# Mutating a minibinder against a GrpB family protein

The target is a GrpB family protein from Chloroflexota.

Target sequence: MRVDSADKWQSLGAPEGRVEIVDYGPAWPRIFEREAAAIFEACRPWVTDVHHIGSTAVPGLAAKPILDVMPVVSSPVEGLGVVSRVSALGYRYRGENGIAGRFYFDRAVDGRTVAHVHMLPTGHPEIRRMLVFRDYVRTHRKAARDYARLKRELASRYGDDPRAYTDAKADFIHRAIDAATHQPASPEAELS

Starting binder: MSEEFQKKLLKREDEFVELYYKLKEQTEDNPELQKKIEEVAEIAVKLFNKIKSMGNEEEKEEF

The predicted pose of the binder on its target:
């Protein structure tokens, strides 16, 4: 069944092999909720939560226009058991794709990538890493501005090399997670 | 890895999970066998995921 059109994804969609940073799309949370509901319903009862993660989960933050979705599945065996259900929604299963224990999927419409799914079993350490990073950037205005500036600079430099772009972000991400883990947020940062 | 092979692998993964639950059901009264079934299943899941990943470009964990 054809379930995709460019209108349903609004400003989401990145060409393969290139890094483009766009202004935040106000529709991104609504699109996330639509996809999360579809995944949750297709994968019941083994998917227990679906989180919006990554830069598109941070209001106002410029980002690659690719939605990042993190379903949490109850165990690795049940994760394997719902791969076909996620695939039936239009997602392409890619295995672990670099993170041990992950069930990774992508989705493209008209040759443009619109979403990544990072399905992880309960207790997987990447769940906490992704949520801590998202929450830190959501609550620390300076970190959000610095990250947006970094991403634009890296996209200008490594626009034709998505791997180099991803590698070059790693230090910022690591430092943000460290800061969130080892230091209480200031009252202003927690309120922002 | 071809799309035809990927589709076949996905079907075998579904069949494995179905078998896993049948084996767990048939062995409800045998805790030692239940534990062995869990151990084998965990290994199998890792194997299926790693095989699927071999056809992909690997990305670093930090992006």

Every structure and binding effect here is a model's prediction, not a measurement.

## Round 1: K52E

Q: What does reversing a charge in the binder's second helix do?

A: Predicted affinity rises sharply, and K52E becomes the parent sequence, the best design so far. Lys52 lay against the target's Tyr93 and Gly95. Glu52 keeps Tyr93, whose backbone gains a hydrogen bond from the binder's Gln6. Negative charge may suit the neighboring target Arg94, though no salt bridge appears.

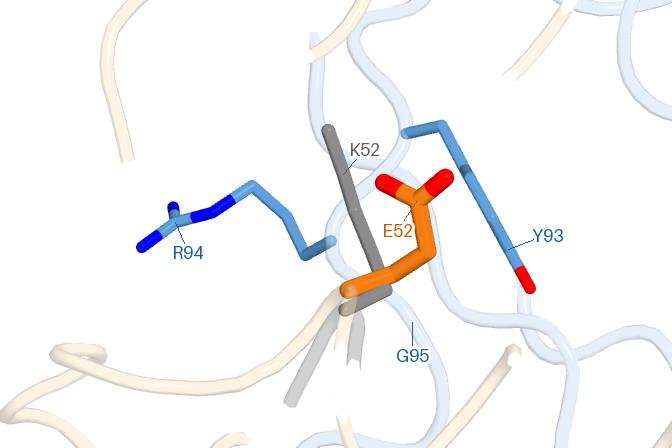
K52E beside Tyr93, Arg94 and Gly95, with the old side chain gray, the new one orange and target residues blue. Each close-up shows one of several predicted models, with close polar atoms joined by dashes; the text follows the consensus of the predictions, so the two can differ.

## Round 2: A41P

Q: How does proline fare in that helix?

A: A41P is predicted to diminish binding greatly. Ala41 only grazed the target's Val77, and the model cannot place the mutant reliably. Proline lacks the backbone NH that helices use, so it probably distorts this one.

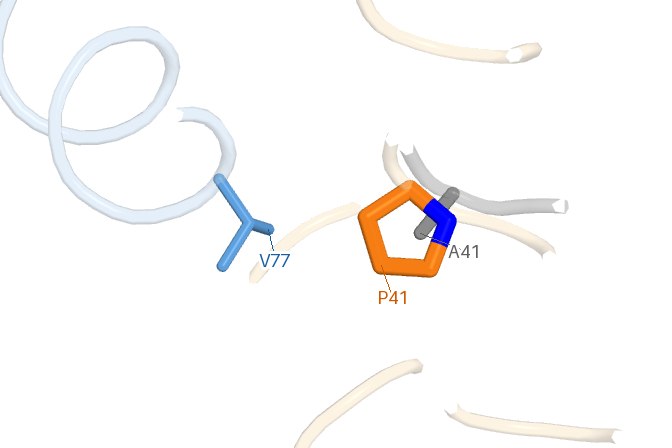
A41P near the target's Val77.

## Round 3: E42R, V45P, E58R

Q: What about two arginines and a proline?

A: The design is far less likely to bind, by the model, and its placement is uncertain. Glu42 and Glu58 made little contact, but Val45 nestled against the target's Pro76, Val77, Leu80 and Phe103. Proline there is the likeliest cause, though it is not tested alone.

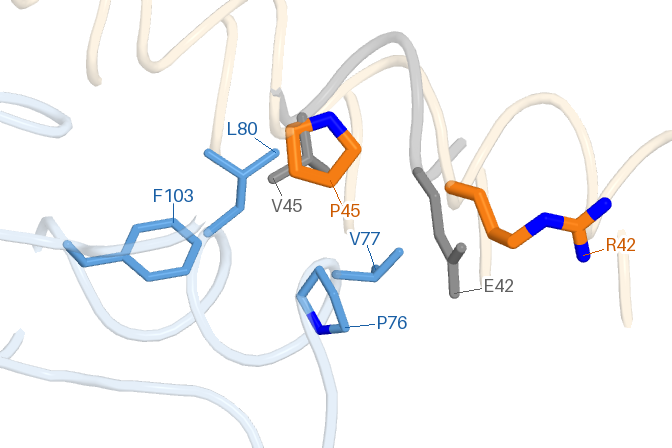
V45P and E42R with the target's Pro76, Val77, Leu80 and Phe103.

## Round 4: N49F

Q: What if an aromatic ring replaces an interface asparagine?

A: Predicted affinity holds steady, so the parent sequence stays. Asn49 hydrogen-bonded to the target's Tyr93 and Glu96 backbone. Phe49 instead rests on Glu96, Gly101 and Phe103. The binder repositions and its Lys50 loses a salt bridge to Glu96, so gains and losses may cancel.

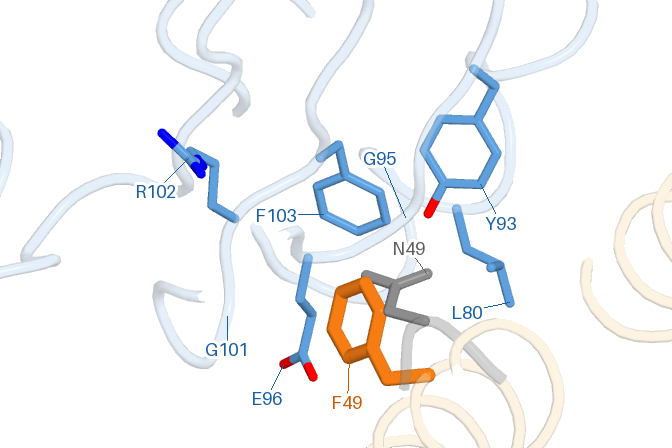
N49F among the target's Tyr93, Glu96, Gly101 and Phe103.

## Round 5: Y21H

Q: And a smaller ring in the first helix?

A: Y21H leaves predicted binding essentially unchanged and is not kept. Tyr21 hydrogen-bonded to the target's Glu78, while His21 leans against Glu78 and Trp46, apparently an even trade.

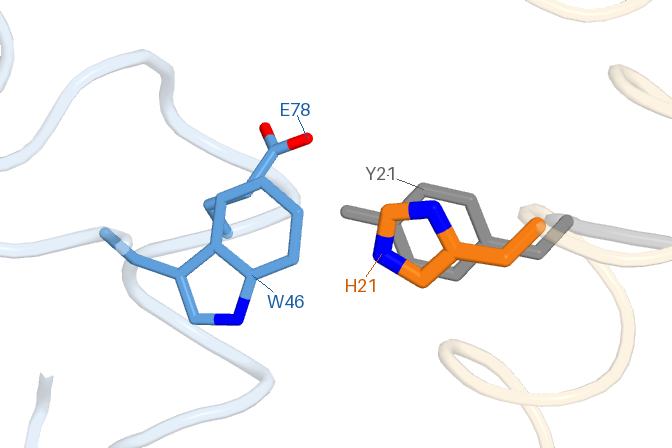
Y21H beside the target's Trp46 and Glu78.

## Round 6: E61N

Q: What comes of removing a charge from the binder's tail?

A: The design is about as likely to bind, by the model. Glu61 brushed the target's Thr166, whereas Asn61 hydrogen-bonds to Arg102 and Glu126 and touches Met130. These new contacts bring no evident benefit, perhaps because the tail is flexible.

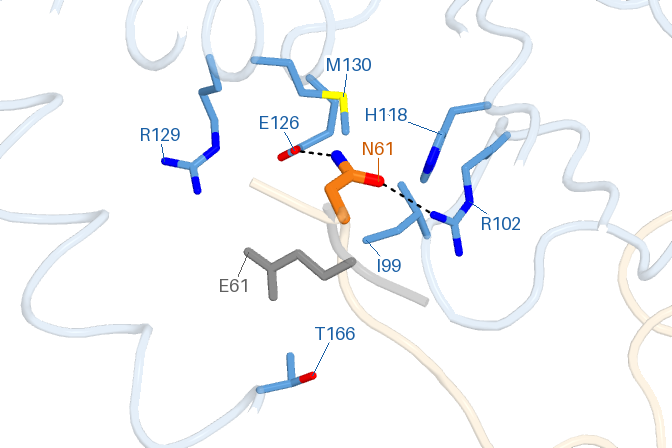
E61N with the target's Arg102, Glu126, Met130 and Thr166.

## Round 7: E42K

Q: How does a charge reversal at binder position 42 play out?

A: Predicted affinity stays level. Neither glutamate nor lysine makes lasting contact with the target, which plausibly explains the indifference.

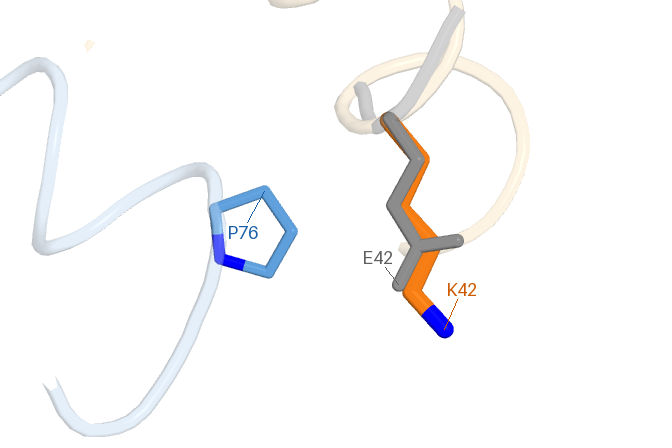
E42K near the target's Pro76.

## Round 8: L10E, D14Y, F63L

Q: What if the first helix and the last residue change together?

A: Predicted affinity falls steeply. Glu10 loses leucine's contact with the target's Tyr93, and Tyr14 loses aspartate's hydrogen bond to Ser84. Leu63 preserves most of phenylalanine's contacts, including the target's Met130, Phe133 and Ile173. That points toward the helix mutations, without isolating either.

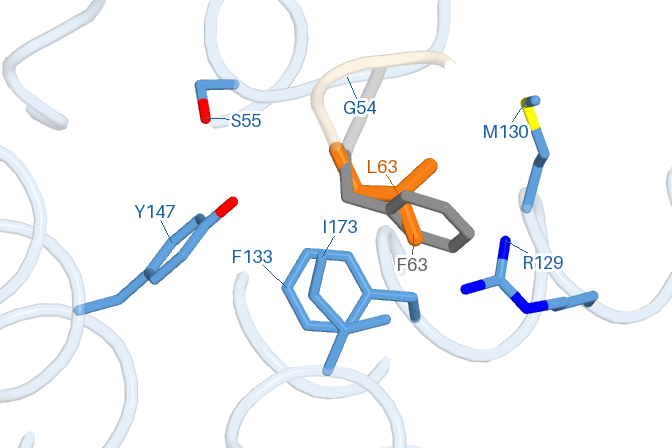
F63L with the target's Arg129, Met130, Phe133 and Ile173.

## Round 9: E58M

Q: What does methionine do in the tail?

A: E58M is predicted to diminish binding. Glu58 only skimmed the target's Asn97, and Met58 finds no stable partner. Elsewhere, the binder's Lys50 loses its salt bridge to the target's Glu96, but the local contacts do not explain the drop.

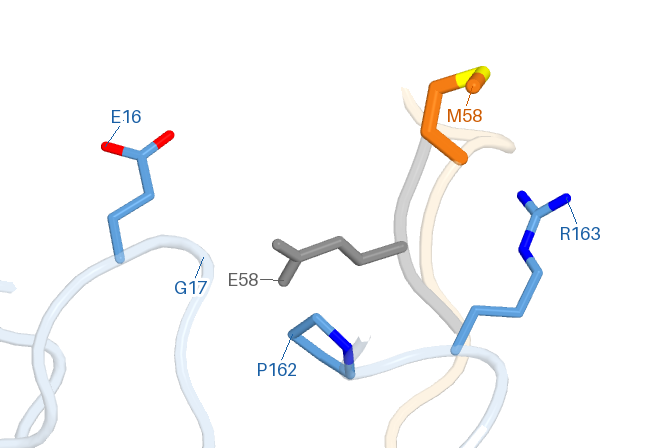
E58M with the target's Glu16, Gly17, Pro162 and Arg163.

## Round 10: E25K, S53E, F63K

Q: How do two lysines and a glutamate fare?

A: The model rates this design less likely to bind. Binder position 25 remains out of contact. Replacing Ser53 with glutamate brings a like charge close to the target's Glu96, while Lys63 abandons phenylalanine's hydrophobic site around Met130 and Phe133. Either could contribute, and the binder also shifts.

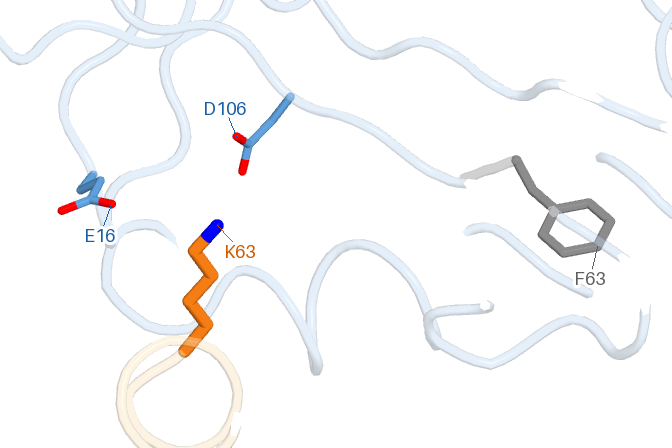
F63K with the target's Glu16 and Asp106, the old binder overlaid on the new pose.

## Round 11: E52R

Q: What happens with arginine at binder position 52?

A: Predicted affinity falls. Like the original lysine, Arg52 lies against the target's Tyr93 and Gly95, and the hydrogen bond from the binder's Gln6 disappears. Both positive residues trail glutamate, suggesting that charge matters more here than added contact.

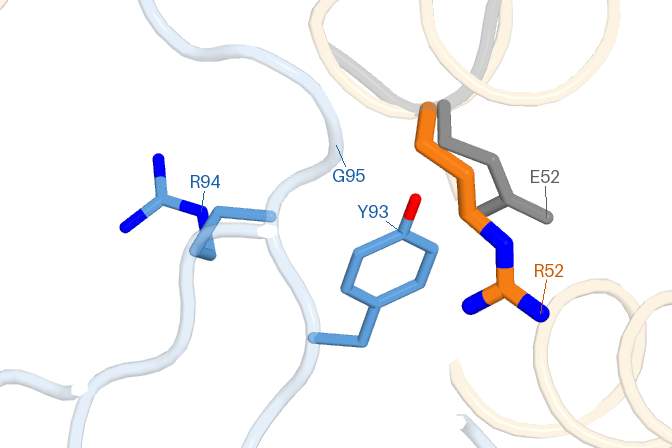
E52R beside the target's Tyr93, Arg94 and Gly95.

## Round 12: E13D, D14K, F63Y

Q: What about a shorter acid, a reversed charge and an added hydroxyl?

A: Together they are predicted to diminish binding. Asp13 still touches the target's Leu80, and Tyr63 adds hydrogen bonds to Glu126 and Arg129. Lys14, however, loses the bond to the target's Ser84. This echoes round 8, though neither round isolates binder position 14.

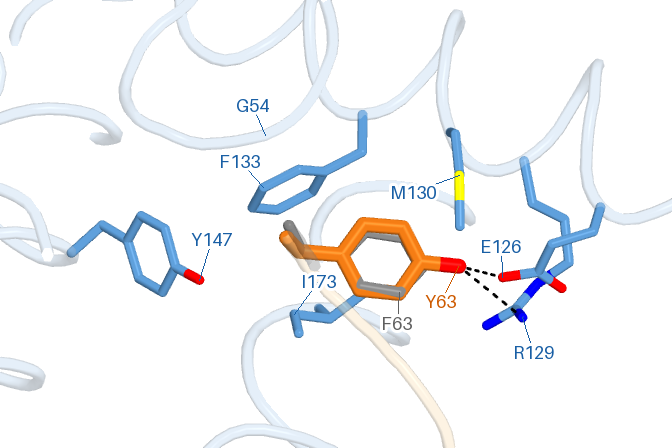
F63Y with the target's Glu126, Arg129, Met130 and Phe133.

## Round 13: E13Q, Y21H, A41G

Q: What if histidine returns alongside glutamine and glycine?

A: Predicted affinity rises, and all three mutations enter the parent sequence. Gln13 keeps glutamate's contact with the target's Leu80, and Gly41, like alanine, grazes Val77. In a shifted pose, His21 both touches the target's Trp46 and hydrogen-bonds to Glu78. Y21H alone was neutral, so the gain seems to need at least one of its companions.

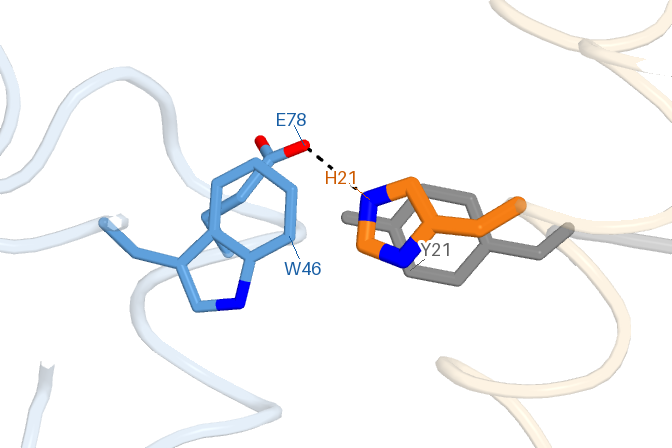
Y21H with the target's Trp46 and Glu78.

## Round 14: Y20H, E62P, F63M

Q: How does another histidine fare, with two tail mutations?

A: This combination is less likely to bind, by the model. His20 touches the target's Val77 as tyrosine did, but with a smaller, more polar ring. Pro62 and Met63 lose the tail's contacts with the target's Arg163 and Asn97. The effects cannot be separated.

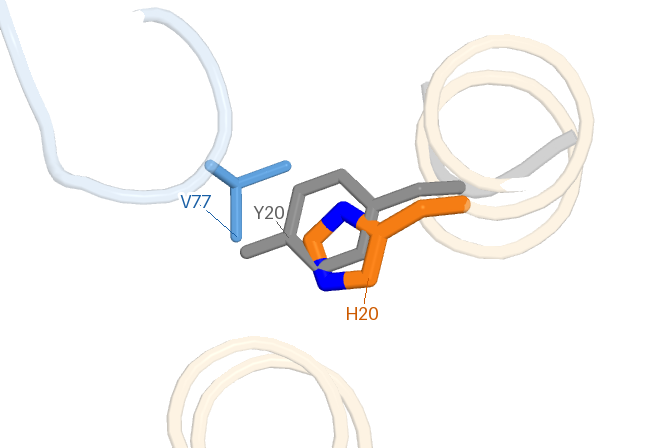
Y20H beside the target's Val77.

## Round 15: V45F, F48L, E59R

Q: What if two hydrophobic residues change size and the tail gains arginine?

A: Predicted affinity drops. Compared with valine, Phe45 reaches the target's Gly101 and Phe103 but leaves Val77. Leu48 keeps Leu80, and Arg59 makes only glancing contact. The binder moves and its Gln6 lets go of the target's Tyr93, possibly to accommodate the bulk at position 45.

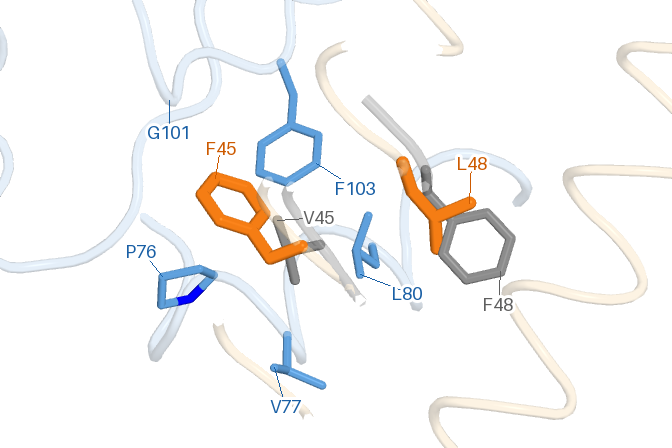
V45F and F48L with the target's Pro76, Val77, Leu80, Gly101 and Phe103.

## Round 16: Q13L

Q: What does leucine do opposite the target's Leu80?

A: Q13L is predicted to diminish binding severely. Leu13 touches Leu80 just as glutamine did, but the binder resettles and its Asn49 loses a hydrogen bond to the target's Glu96. Position 13 may need a polar tip, though the contacts hardly explain so large a loss.

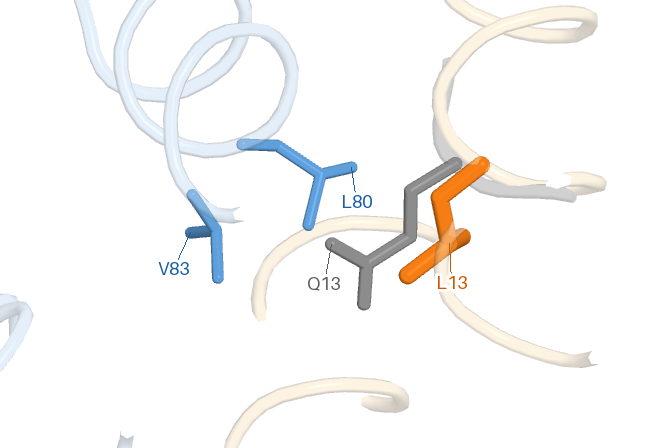
Q13L near the target's Leu80 and Val83.

## Round 17: N49F

Q: How does phenylalanine at position 49 fare in the current parent sequence?

A: N49F is now predicted to boost binding, and it is kept. Asn49 hydrogen-bonded to the target's Glu96, while Phe49 spreads across Glu96, Gly101, Arg102 and Phe103. Unlike in round 4, asparagine has no bond to the target's Tyr93 left to lose, which may make the swap cheaper.

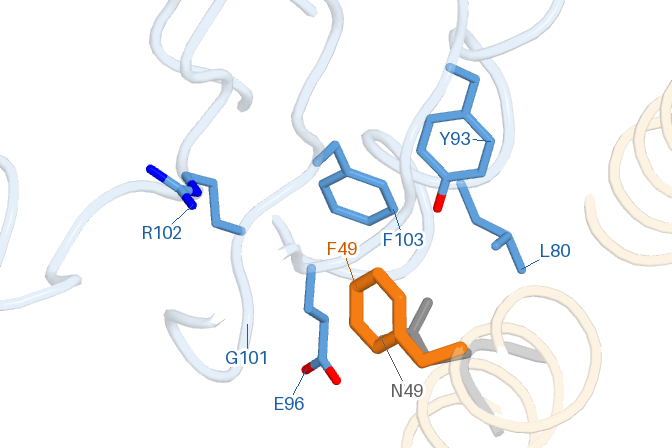
N49F among the target's Glu96, Gly101, Arg102 and Phe103.

## What this target wants

The best design carries E13Q, Y21H, A41G, N49F and K52E. By the model, it is far more likely to bind than the starting binder, and its interface is predicted with confidence.

Final binder: MSEEFQKKLLKRQDEFVELYHKLKEQTEDNPELQKKIEEVGEIAVKLFFKIESMGNEEEKEEF

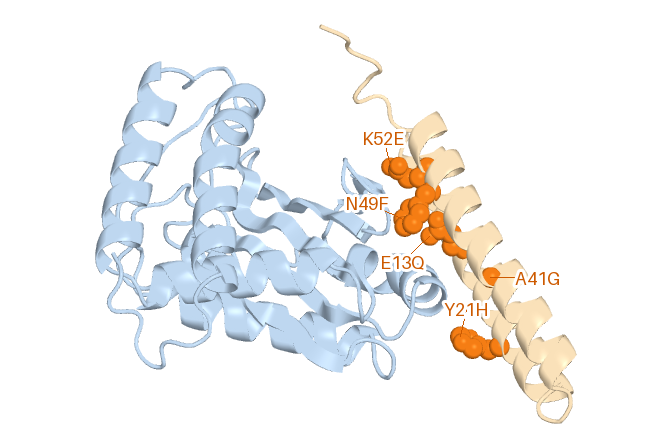
The final complex, with the target pale blue, the binder pale orange and the mutated side chains as orange spheres.

The predictions favor hydrophobic cover for the target's helix from Pro76 to Ser84, supplied by the binder's Leu10, Val17, Tyr20, Val45 and Phe48. Polar binder residues complete the fit: Gln13 by Leu80, Asp14 bonding to Ser84, His21 bonding to Glu78, and Gln6 bonding to the Tyr93 backbone. They also favor glutamate at binder position 52, against the target's Tyr93, and, with the other mutations in place, phenylalanine at 49, against Gly101 to Phe103.

The predictions argue against proline in the second helix, positive charge at 52 and leucine at 13. More tentatively, since these came in combinations, they discourage replacing Asp14, enlarging Val45 or placing an acid beside the target's Glu96. Extra tail contacts show no predicted benefit.